The target is adenylate kinase from Bacteroidota.

Target sequence: MKLIIFGASGAGTTTLAQSLGHQLGWTHLDADDYYWANTPIPYEVKVPLEERHENLRQDLEASKQVIISGSLVTWGKYWLQAFDLGIFLRIPHEVRMERLKQREIDRYGKALESEYRQKKMHEFLTWASQYDDPSFASRNISQHRRWIELLECEVLEIDGDFTNEARMQKVLDKIEKMKSKK

Starting binder sequence: QDISVEELKRRNSPATFALIVILGRRAQRYKLTPEQLMASVRKALEKNARPESEAEELYRNVLAYLRAEAQ

Here is the predicted structure of the unmutated complex.
């Protein structure tokens, strides 16, 4: 069984995927690990589309039981058919933005003292703050809603500031219901 | 006289074997140094909610996979 967990940056998709993967004994793949090139300073150089697609596809096929976290909207048509269940996470804007700010502090530590890193943090947070604007030209709620319409699998939406444990239980219950319908 | 890919698959859970293959491919894609590979191993364990104590064994298994693929 193959799951995709997606939402706005800061919605908790990676945390949920980690916990589910651990409990189920499934492999977790983070889409960001394929999107960004392996550079001394991470999150600056993008991997070309054909390369990141093929790399993620190969690793998805390395196991029968996989959870991918991240947004694959711009990754091509293959990903519309690749999953058995999608999980769409939403949380209140202010909660998400505070999580993202704290995550940047934890990720970079003292490196945030540099003017360069401060600029990059502001650019990222400005980008992420626009998710709820339907007219934003990048990752936003409208882009995800349209992707849900195109996905060939069911999508469970979890909207609210739930604990990770509560989110896990909702996903586990959905998986069980899917097994019972067979 | 290295361990075969089939033996690595047999000795490890499906989830662990998937990580071995994924990390081995990553090492080849990016020509990782030993230090970079160990960092990737630790990151993969963290992202899969696996304990840091598994790092040394997973690293050795990734190297064994790379040797088996080189033959």
């Amino acid at each position: 069984m193959k799951l995709i967990i997606f939402g706005a940056s800061g919605a908790g998709t990676t945390t949920l995927a980690q916990s589910l993967g651990h409990q189920l004994g499934w492999t977790h793949l983070d889409a960001d690990d394929y999107y960004w090139a392996n550079t001394p300073i991470p999150y600056e150089v993008k991997v070309p589309l054909e390369e990141r697609h093929e790399n993620l596809r190969q690793d998805l096929e390395a196991s029968k039981q996989v959870i991918i976290s991240g947004s694959l909207v711009t990754w091509g048509k293959y990903w519309l058919q690749a999953f058995d269940l999608g999980i769409f996470l939403r949380i209140p804007h202010e909660v998400r933005m505070e999580r993202l700010k704290q995550r940047e502090i934890d990720r970079y530590g003292k490196a945030l003292e540099s003017e360069y890193r401060q600029k990059k943090m502001h650019e990222f947070l400005t980008w992420a703050s626009q998710y709820d604007d339907p007219s934003f030209a990048s990752r936003n709620i409208s882009q995800h809603r349209r992707w849900i319409e195109l996905l060939e699998c069911e999508v469970l939406e979890i909207d609210g500031d739930f604990t990770n444990e509560a989110r896990m239980q909702k996903v586990l219950d959905k998986i069980e219901k899917m097994k019972s319908k067979k | 006289q290295d361990i075969s890919v089939e033996e690595l698959k047999r000795r490890n859970s499906p989830a662990t074997f998937a990580l071995i293959v994924i990390l081995g491919r990553r090492a080849q894609r990016y020509k990782l140094t030993p230090e970079q590979l160990m960092a990737s191993v630790r990151k993969a364990l963290e992202k899969n909610a696996r304990p840091e104590s598994e790092a040394e064994e997973l690293y050795r298994n990734v190297l064994a996979y790379l040797r088996a693929e080189a033959q």

All structures here are computed, and every change in binding is a prediction rather than a measurement.

## Position 47

What does alanine in place of the binder's Lys47 do? The lysine forms salt bridges with the target's Asp30 and Asp33, and its backbone hydrogen-bonds to Gln18 and His28.

Predicted affinity is about the same, so the starting design remains the current lead. The alanine only grazes the target's Gln18 and His28, which suggests that the salt bridges add little here.

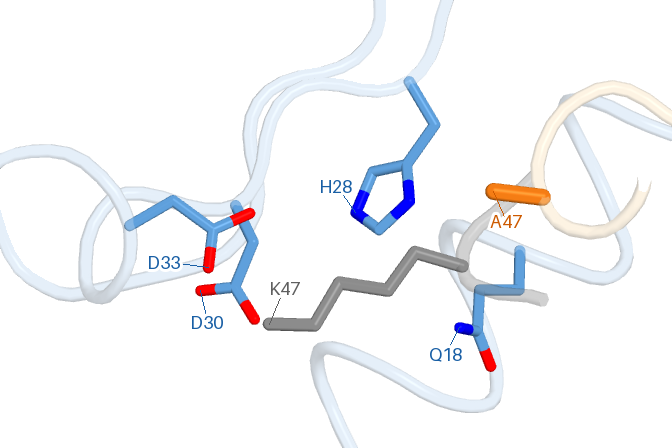
Alanine in place of Lys47 near the target's Gln18, His28, Asp30 and Asp33, with the old side chain gray, the new one orange and target residues blue. These views use one predicted model apiece and draw its polar contacts as dashes; the discussion ignores those that don't recur across predictions.

## Positions 22 and 29

How does a candidate fare with asparagine in place of both Ile22 and Arg29? The isoleucine rests against the target's Asp59, while the arginine pairs with that aspartate and hydrogen-bonds to Asn55.

It is predicted to bind worse and is dropped. Its placement on the target is uncertain, but asparagine plausibly lacks both isoleucine's nonpolar surface and arginine's reach.

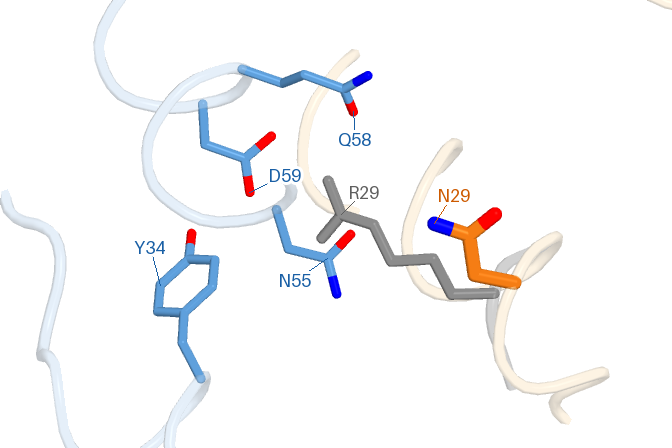
Asparagine in place of Arg29, overlaid on the earlier pose, with the target's Tyr34, Asn55, Gln58 and Asp59.

## Positions 26 and 46

What about leucine in place of Arg26 and proline in place of Glu46? The arginine hydrogen-bonds to the backbone of the target's Asp33, and the glutamate's backbone to the target's Gln18.

The pair is expected to hurt and is not kept. No reliable complex emerges. Leucine's side chain cannot hydrogen-bond and proline may distort the binder's third helix, so either could be responsible.

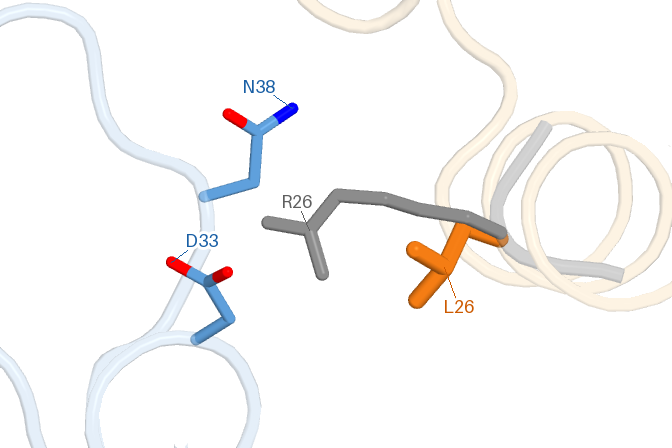
Leucine in place of Arg26, overlaid on the earlier pose, with the target's Asp33 and Asn38.

## Positions 15, 19, 25 and 49

What follows from glutamate in place of Ala15, phenylalanine in place of Leu19, glycine in place of Arg25 and aspartate in place of Ala49? Ala15 brushes the target's Gly25 and Thr27, and Leu19 has no consistent contact. Arg25 bonds to the target's Asp59 and Gln58 backbone, and Ala49 lies against its His22.

Predicted affinity decreases, and the current lead stays. The binding geometry is unclear. Trading a positive charge for added negative ones may suit this acidic surface poorly, though no single edit can be blamed.

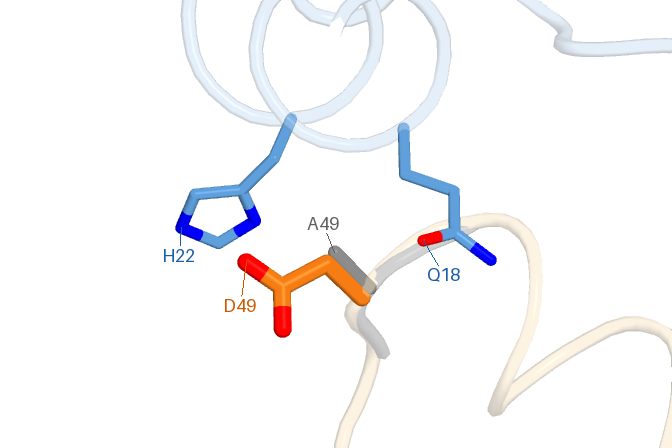
Aspartate in place of Ala49, with the target's Gln18 and His22.

## Positions 47 and 49

How do arginine in place of Lys47 and tyrosine in place of Ala49 compare with the originals? The lysine pairs with the target's Asp30 and Asp33, and the alanine touches its His22.

This candidate is predicted to bind about as well, and neither edit is adopted. Arg47 keeps the Asp33 salt bridge and Tyr49 covers the target's Gln18 and His22, but the binder's Asn48 loses its hydrogen bond to the target's His28. Gains and losses may cancel.

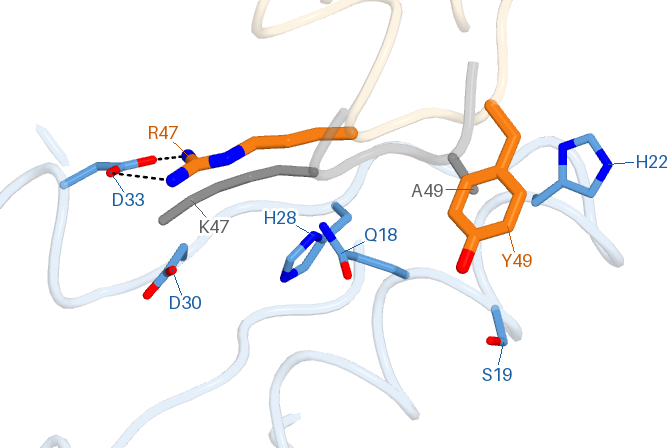
Arginine in place of Lys47 and tyrosine in place of Ala49, with the target's Gln18, Ser19, His22, His28, Asp30 and Asp33.

## Positions 30 and 43

What happens with arginine in place of both Tyr30 and Lys43? The tyrosine leans on the target's Asn38, and the lysine only just reaches its Asp33.

Little change in binding is expected, so the current lead stands. Arg30 still lies against Asn38 and Arg43 finds no lasting partner, which may explain why so little shifts.

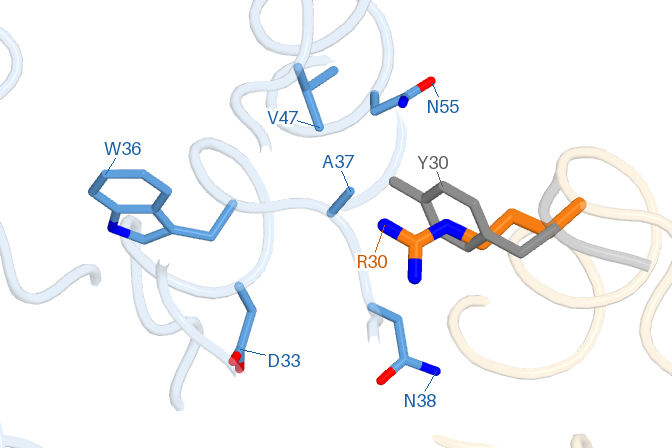
Arginine in place of Tyr30, with the target's Asp33, Trp36, Ala37, Asn38, Val47 and Asn55.

## Position 48

What is the effect of histidine in place of Asn48? The asparagine sits against the target's His28 and hydrogen-bonds to its backbone.

The edit is expected to help, and this candidate becomes the current lead. Histidine keeps that hydrogen bond, and the binder's Arg29 gains one to the target's Asn55 backbone. Elsewhere, Lys47 loses its bonds to the target's Gln18 and Asp30, and Ala49 its hydrogen bond to His22. These contacts do not readily explain the gain.

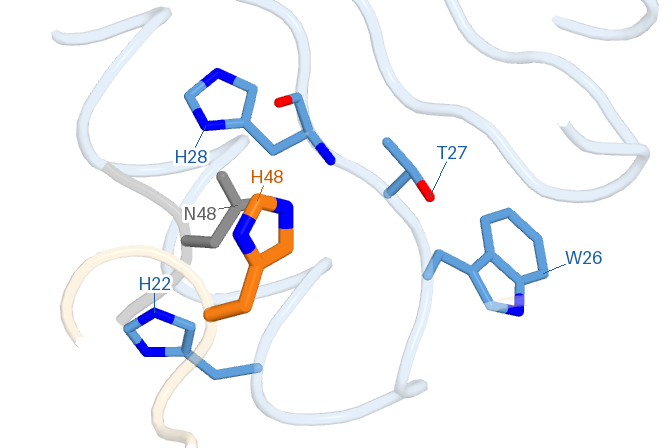
Histidine in place of Asn48, with the target's His22, Trp26, Thr27 and His28.

## Positions 15, 29, 47 and 62

What comes of leucine in place of Ala15, tyrosine in place of Arg29, arginine in place of Lys47 and threonine in place of Val62? Ala15 skims the target's Gly25 and Thr27, Arg29 bonds to its Asn55 and Asp59, and Lys47 contacts its His22, His28 and Asp33. Val62 has no steady partner.

Predicted affinity increases greatly, and all these edits pass into the current lead. Leu15 settles against the target's Thr27, while Tyr29 lies along its Glu51 and Asn55 and hydrogen-bonds to Glu51. Arg47 keeps the Asp33 salt bridge, and Thr62 stays out of the interface. Fuller packing probably contributes, but this candidate cannot separate the edits.

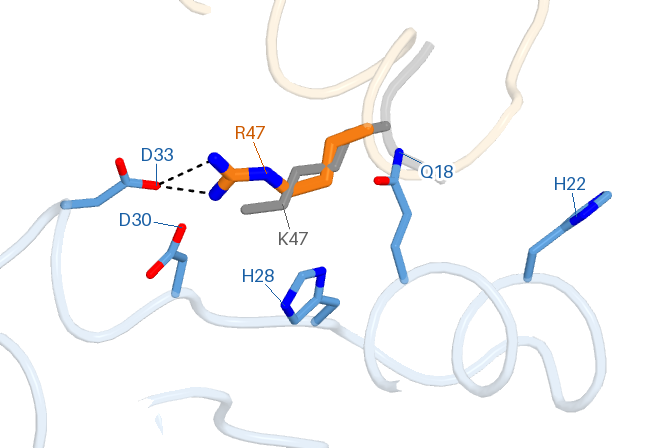
Arginine in place of Lys47, with the target's Gln18, His22, His28, Asp30 and Asp33.

## Positions 15, 18, 30 and 43

What about methionine in place of Leu15, phenylalanine in place of both Ala18 and Tyr30, and tyrosine in place of Lys43? On the target, Leu15 touches Thr27, Ala18 touches Ala62 and Lys43 grazes Asp33. Tyr30 covers the target's Ala37 and Asn38 and hydrogen-bonds to the latter's backbone.

The candidate is expected to be a much weaker binder and is discarded. It has no dependable docked position. A bulky ring at 18 may crowd the interface, and Phe30 lacks tyrosine's hydroxyl, but neither cause is isolated.

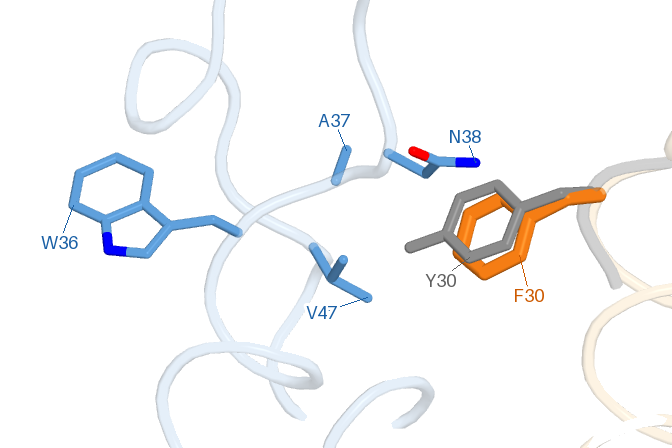
Phenylalanine in place of Tyr30, overlaid on the earlier pose, with the target's Trp36, Ala37, Asn38 and Val47.

## Positions 23 and 47

How does the binder respond to glycine in place of Leu23 and asparagine in place of Arg47? The leucine has no regular target contact, while the arginine meets the target's Gln18, His28 and Asp33.

It is predicted to bind far worse, leaving the current lead unchanged. The complex is too uncertain to read contacts from. Since alanine at 47 is tolerated in the starting design, a lost salt bridge may not be the whole story: glycine could destabilize the binder's second helix.

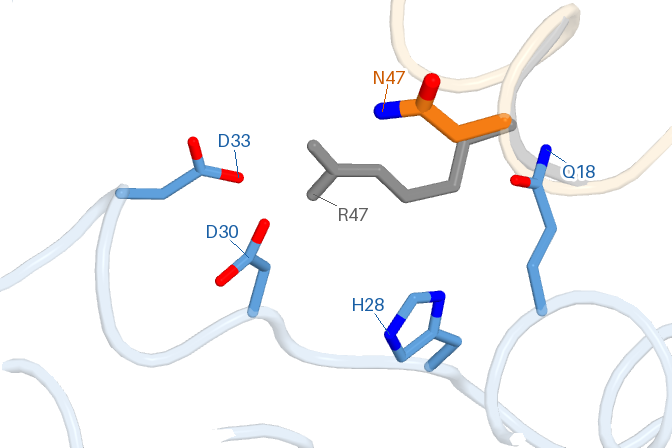
Asparagine in place of Arg47, overlaid on the earlier pose, with the target's Gln18, His28, Asp30 and Asp33.

## Position 50

What does methionine in place of Arg50 change? This loop arginine has no persistent contact with the target.

Predicted affinity stays roughly level, and the edit is left behind. Methionine finds no partner either, so the position probably matters little to the interface.

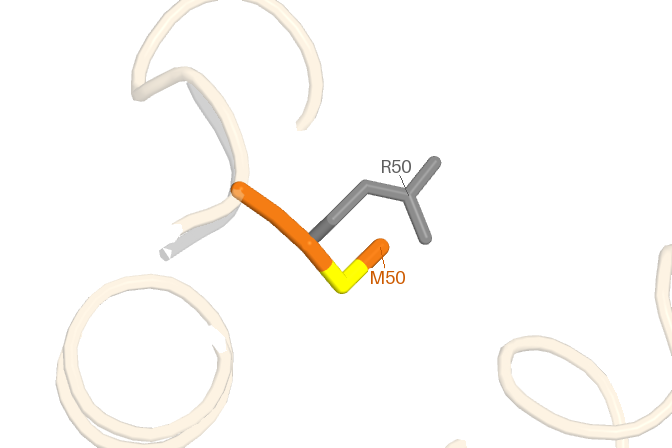
Methionine in place of Arg50, with no target residue close enough to draw.

## Position 26

How does tyrosine in place of Arg26 fare? The arginine hydrogen-bonds to the backbone of the target's Asp33.

This edit is expected to hurt badly and is rejected. The model cannot place the binder with confidence. A flexible, positive side chain may fit beside this acidic stretch better than a rigid ring, which would also accord with the earlier leucine candidate.

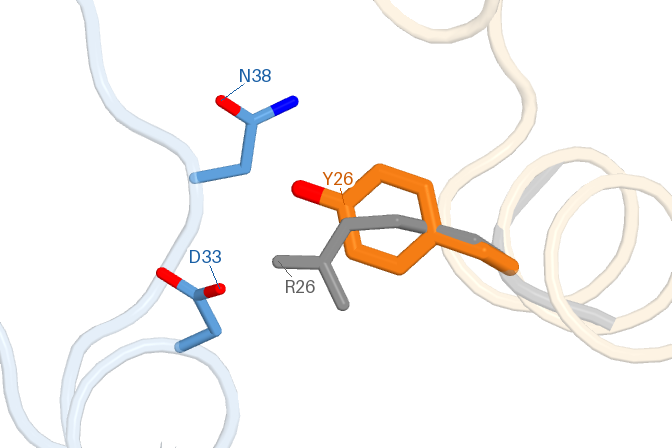
Tyrosine in place of Arg26, overlaid on the earlier pose, with the target's Asp33 and Asn38.

## Position 29

What happens with arginine in place of Tyr29, restoring the starting residue? The tyrosine lies against the target's Glu51 and Asn55 and hydrogen-bonds to Glu51.

The candidate is predicted to bind worse, so tyrosine stays. Arginine regains its bonds to the target's Asn55 and Asp59 but gives up Glu51, and the binder's Tyr30 loses touch with the target's Ala37. The ring seems worth more here than a salt bridge, and likely supplies part of the earlier large gain.

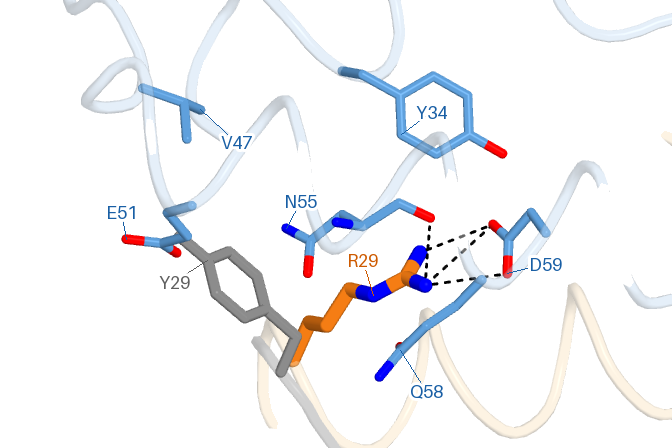
Arginine in place of Tyr29, with the target's Tyr34, Val47, Glu51, Asn55, Gln58 and Asp59.

## Position 25

And tyrosine in place of Arg25? The arginine forms a salt bridge with the target's Asp59, rests on its Gln58 and hydrogen-bonds to that residue's backbone.

Predicted affinity decreases sharply, and the current lead keeps arginine. No trustworthy arrangement is found. Tyrosine, like the earlier glycine, cannot pair with the aspartate's charge, which may be what this position requires.

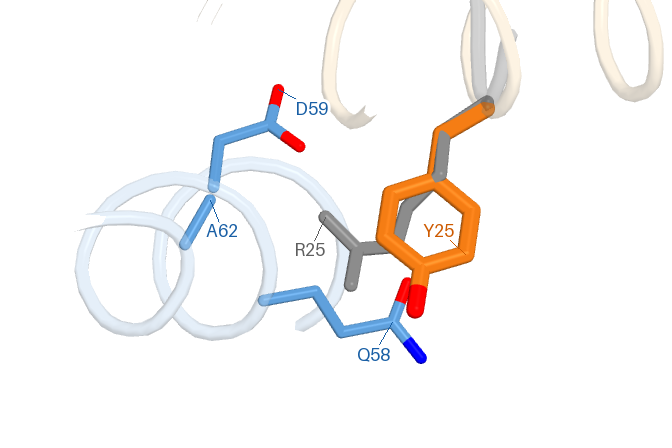
Tyrosine in place of Arg25, overlaid on the earlier pose, with the target's Gln58, Asp59 and Ala62.

## Positions 30 and 49

What results from tryptophan in place of Tyr30 and methionine in place of Ala49? The tyrosine contacts the target's Ala37 and Asn38, hydrogen-bonding to the Asn38 backbone, and the alanine touches its His22.

This candidate is expected to be a stronger binder and becomes the current lead. Trp30 gives up the hydrogen bond but extends to the target's Val47, while Met49 spans its Gln18 and His22. The binder's Arg26 lets go of the target's Asp33 and bonds to Tyr34. Broader nonpolar contact is a plausible reason, though neither edit is tested alone.

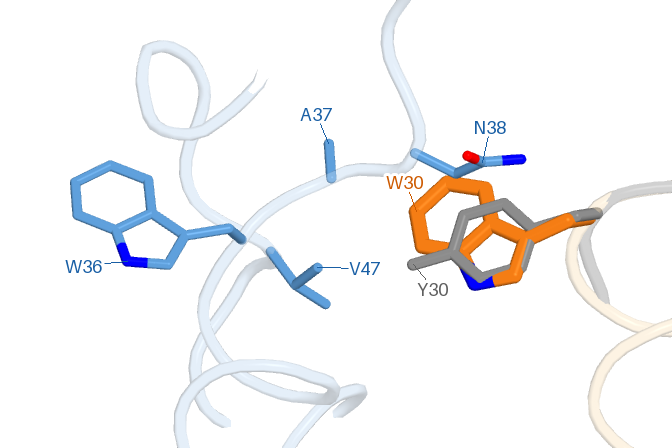
Tryptophan in place of Tyr30, with the target's Trp36, Ala37, Asn38 and Val47.

## What does this target want?

That last candidate is the best overall and is predicted to bind far better than the start, with a confidently modelled interface. It carries the new residues Leu15, Tyr29, Trp30, Arg47, His48, Met49 and Thr62.

Final binder sequence: QDISVEELKRRNSPLTFALIVILGRRAQYWKLTPEQLMASVRKALERHMRPESEAEELYRNTLAYLRAEAQ

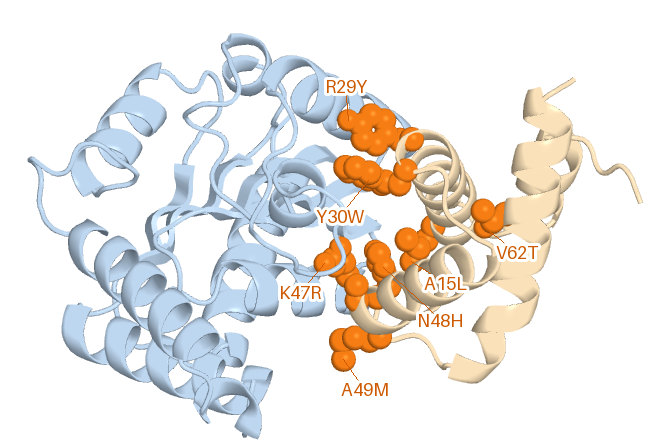
The final complex, with the target pale blue, the binder pale orange and side chains that differ from the start as orange spheres.

On the binder's second helix, the predictions favor arginine at 25 for the target's Asp59, arginine at 26 near its Asp33 and Tyr34, and tyrosine at 29 against its Glu51 and Asn55. On the third helix, they favor histidine at 48 beside the target's Thr27 and His28. Each of these is supported by an edit made alone.

With less certainty, they favor nonpolar bulk: Leu15 on the target's Thr27, Ile22 on its Asp59 and Ala62, Trp30 on its Ala37, Asn38 and Val47, and Met49 on its Gln18 and His22. Arg47 pairs with the target's Asp30 and Asp33, although positive charge there appears dispensable in the starting design.

The clearest things to avoid are tyrosine at 25 or 26 and a return to arginine at 29. Glycine or proline within the helices, added acidic residues and a bulky ring at 18 are also suspect, though each appears only alongside other edits.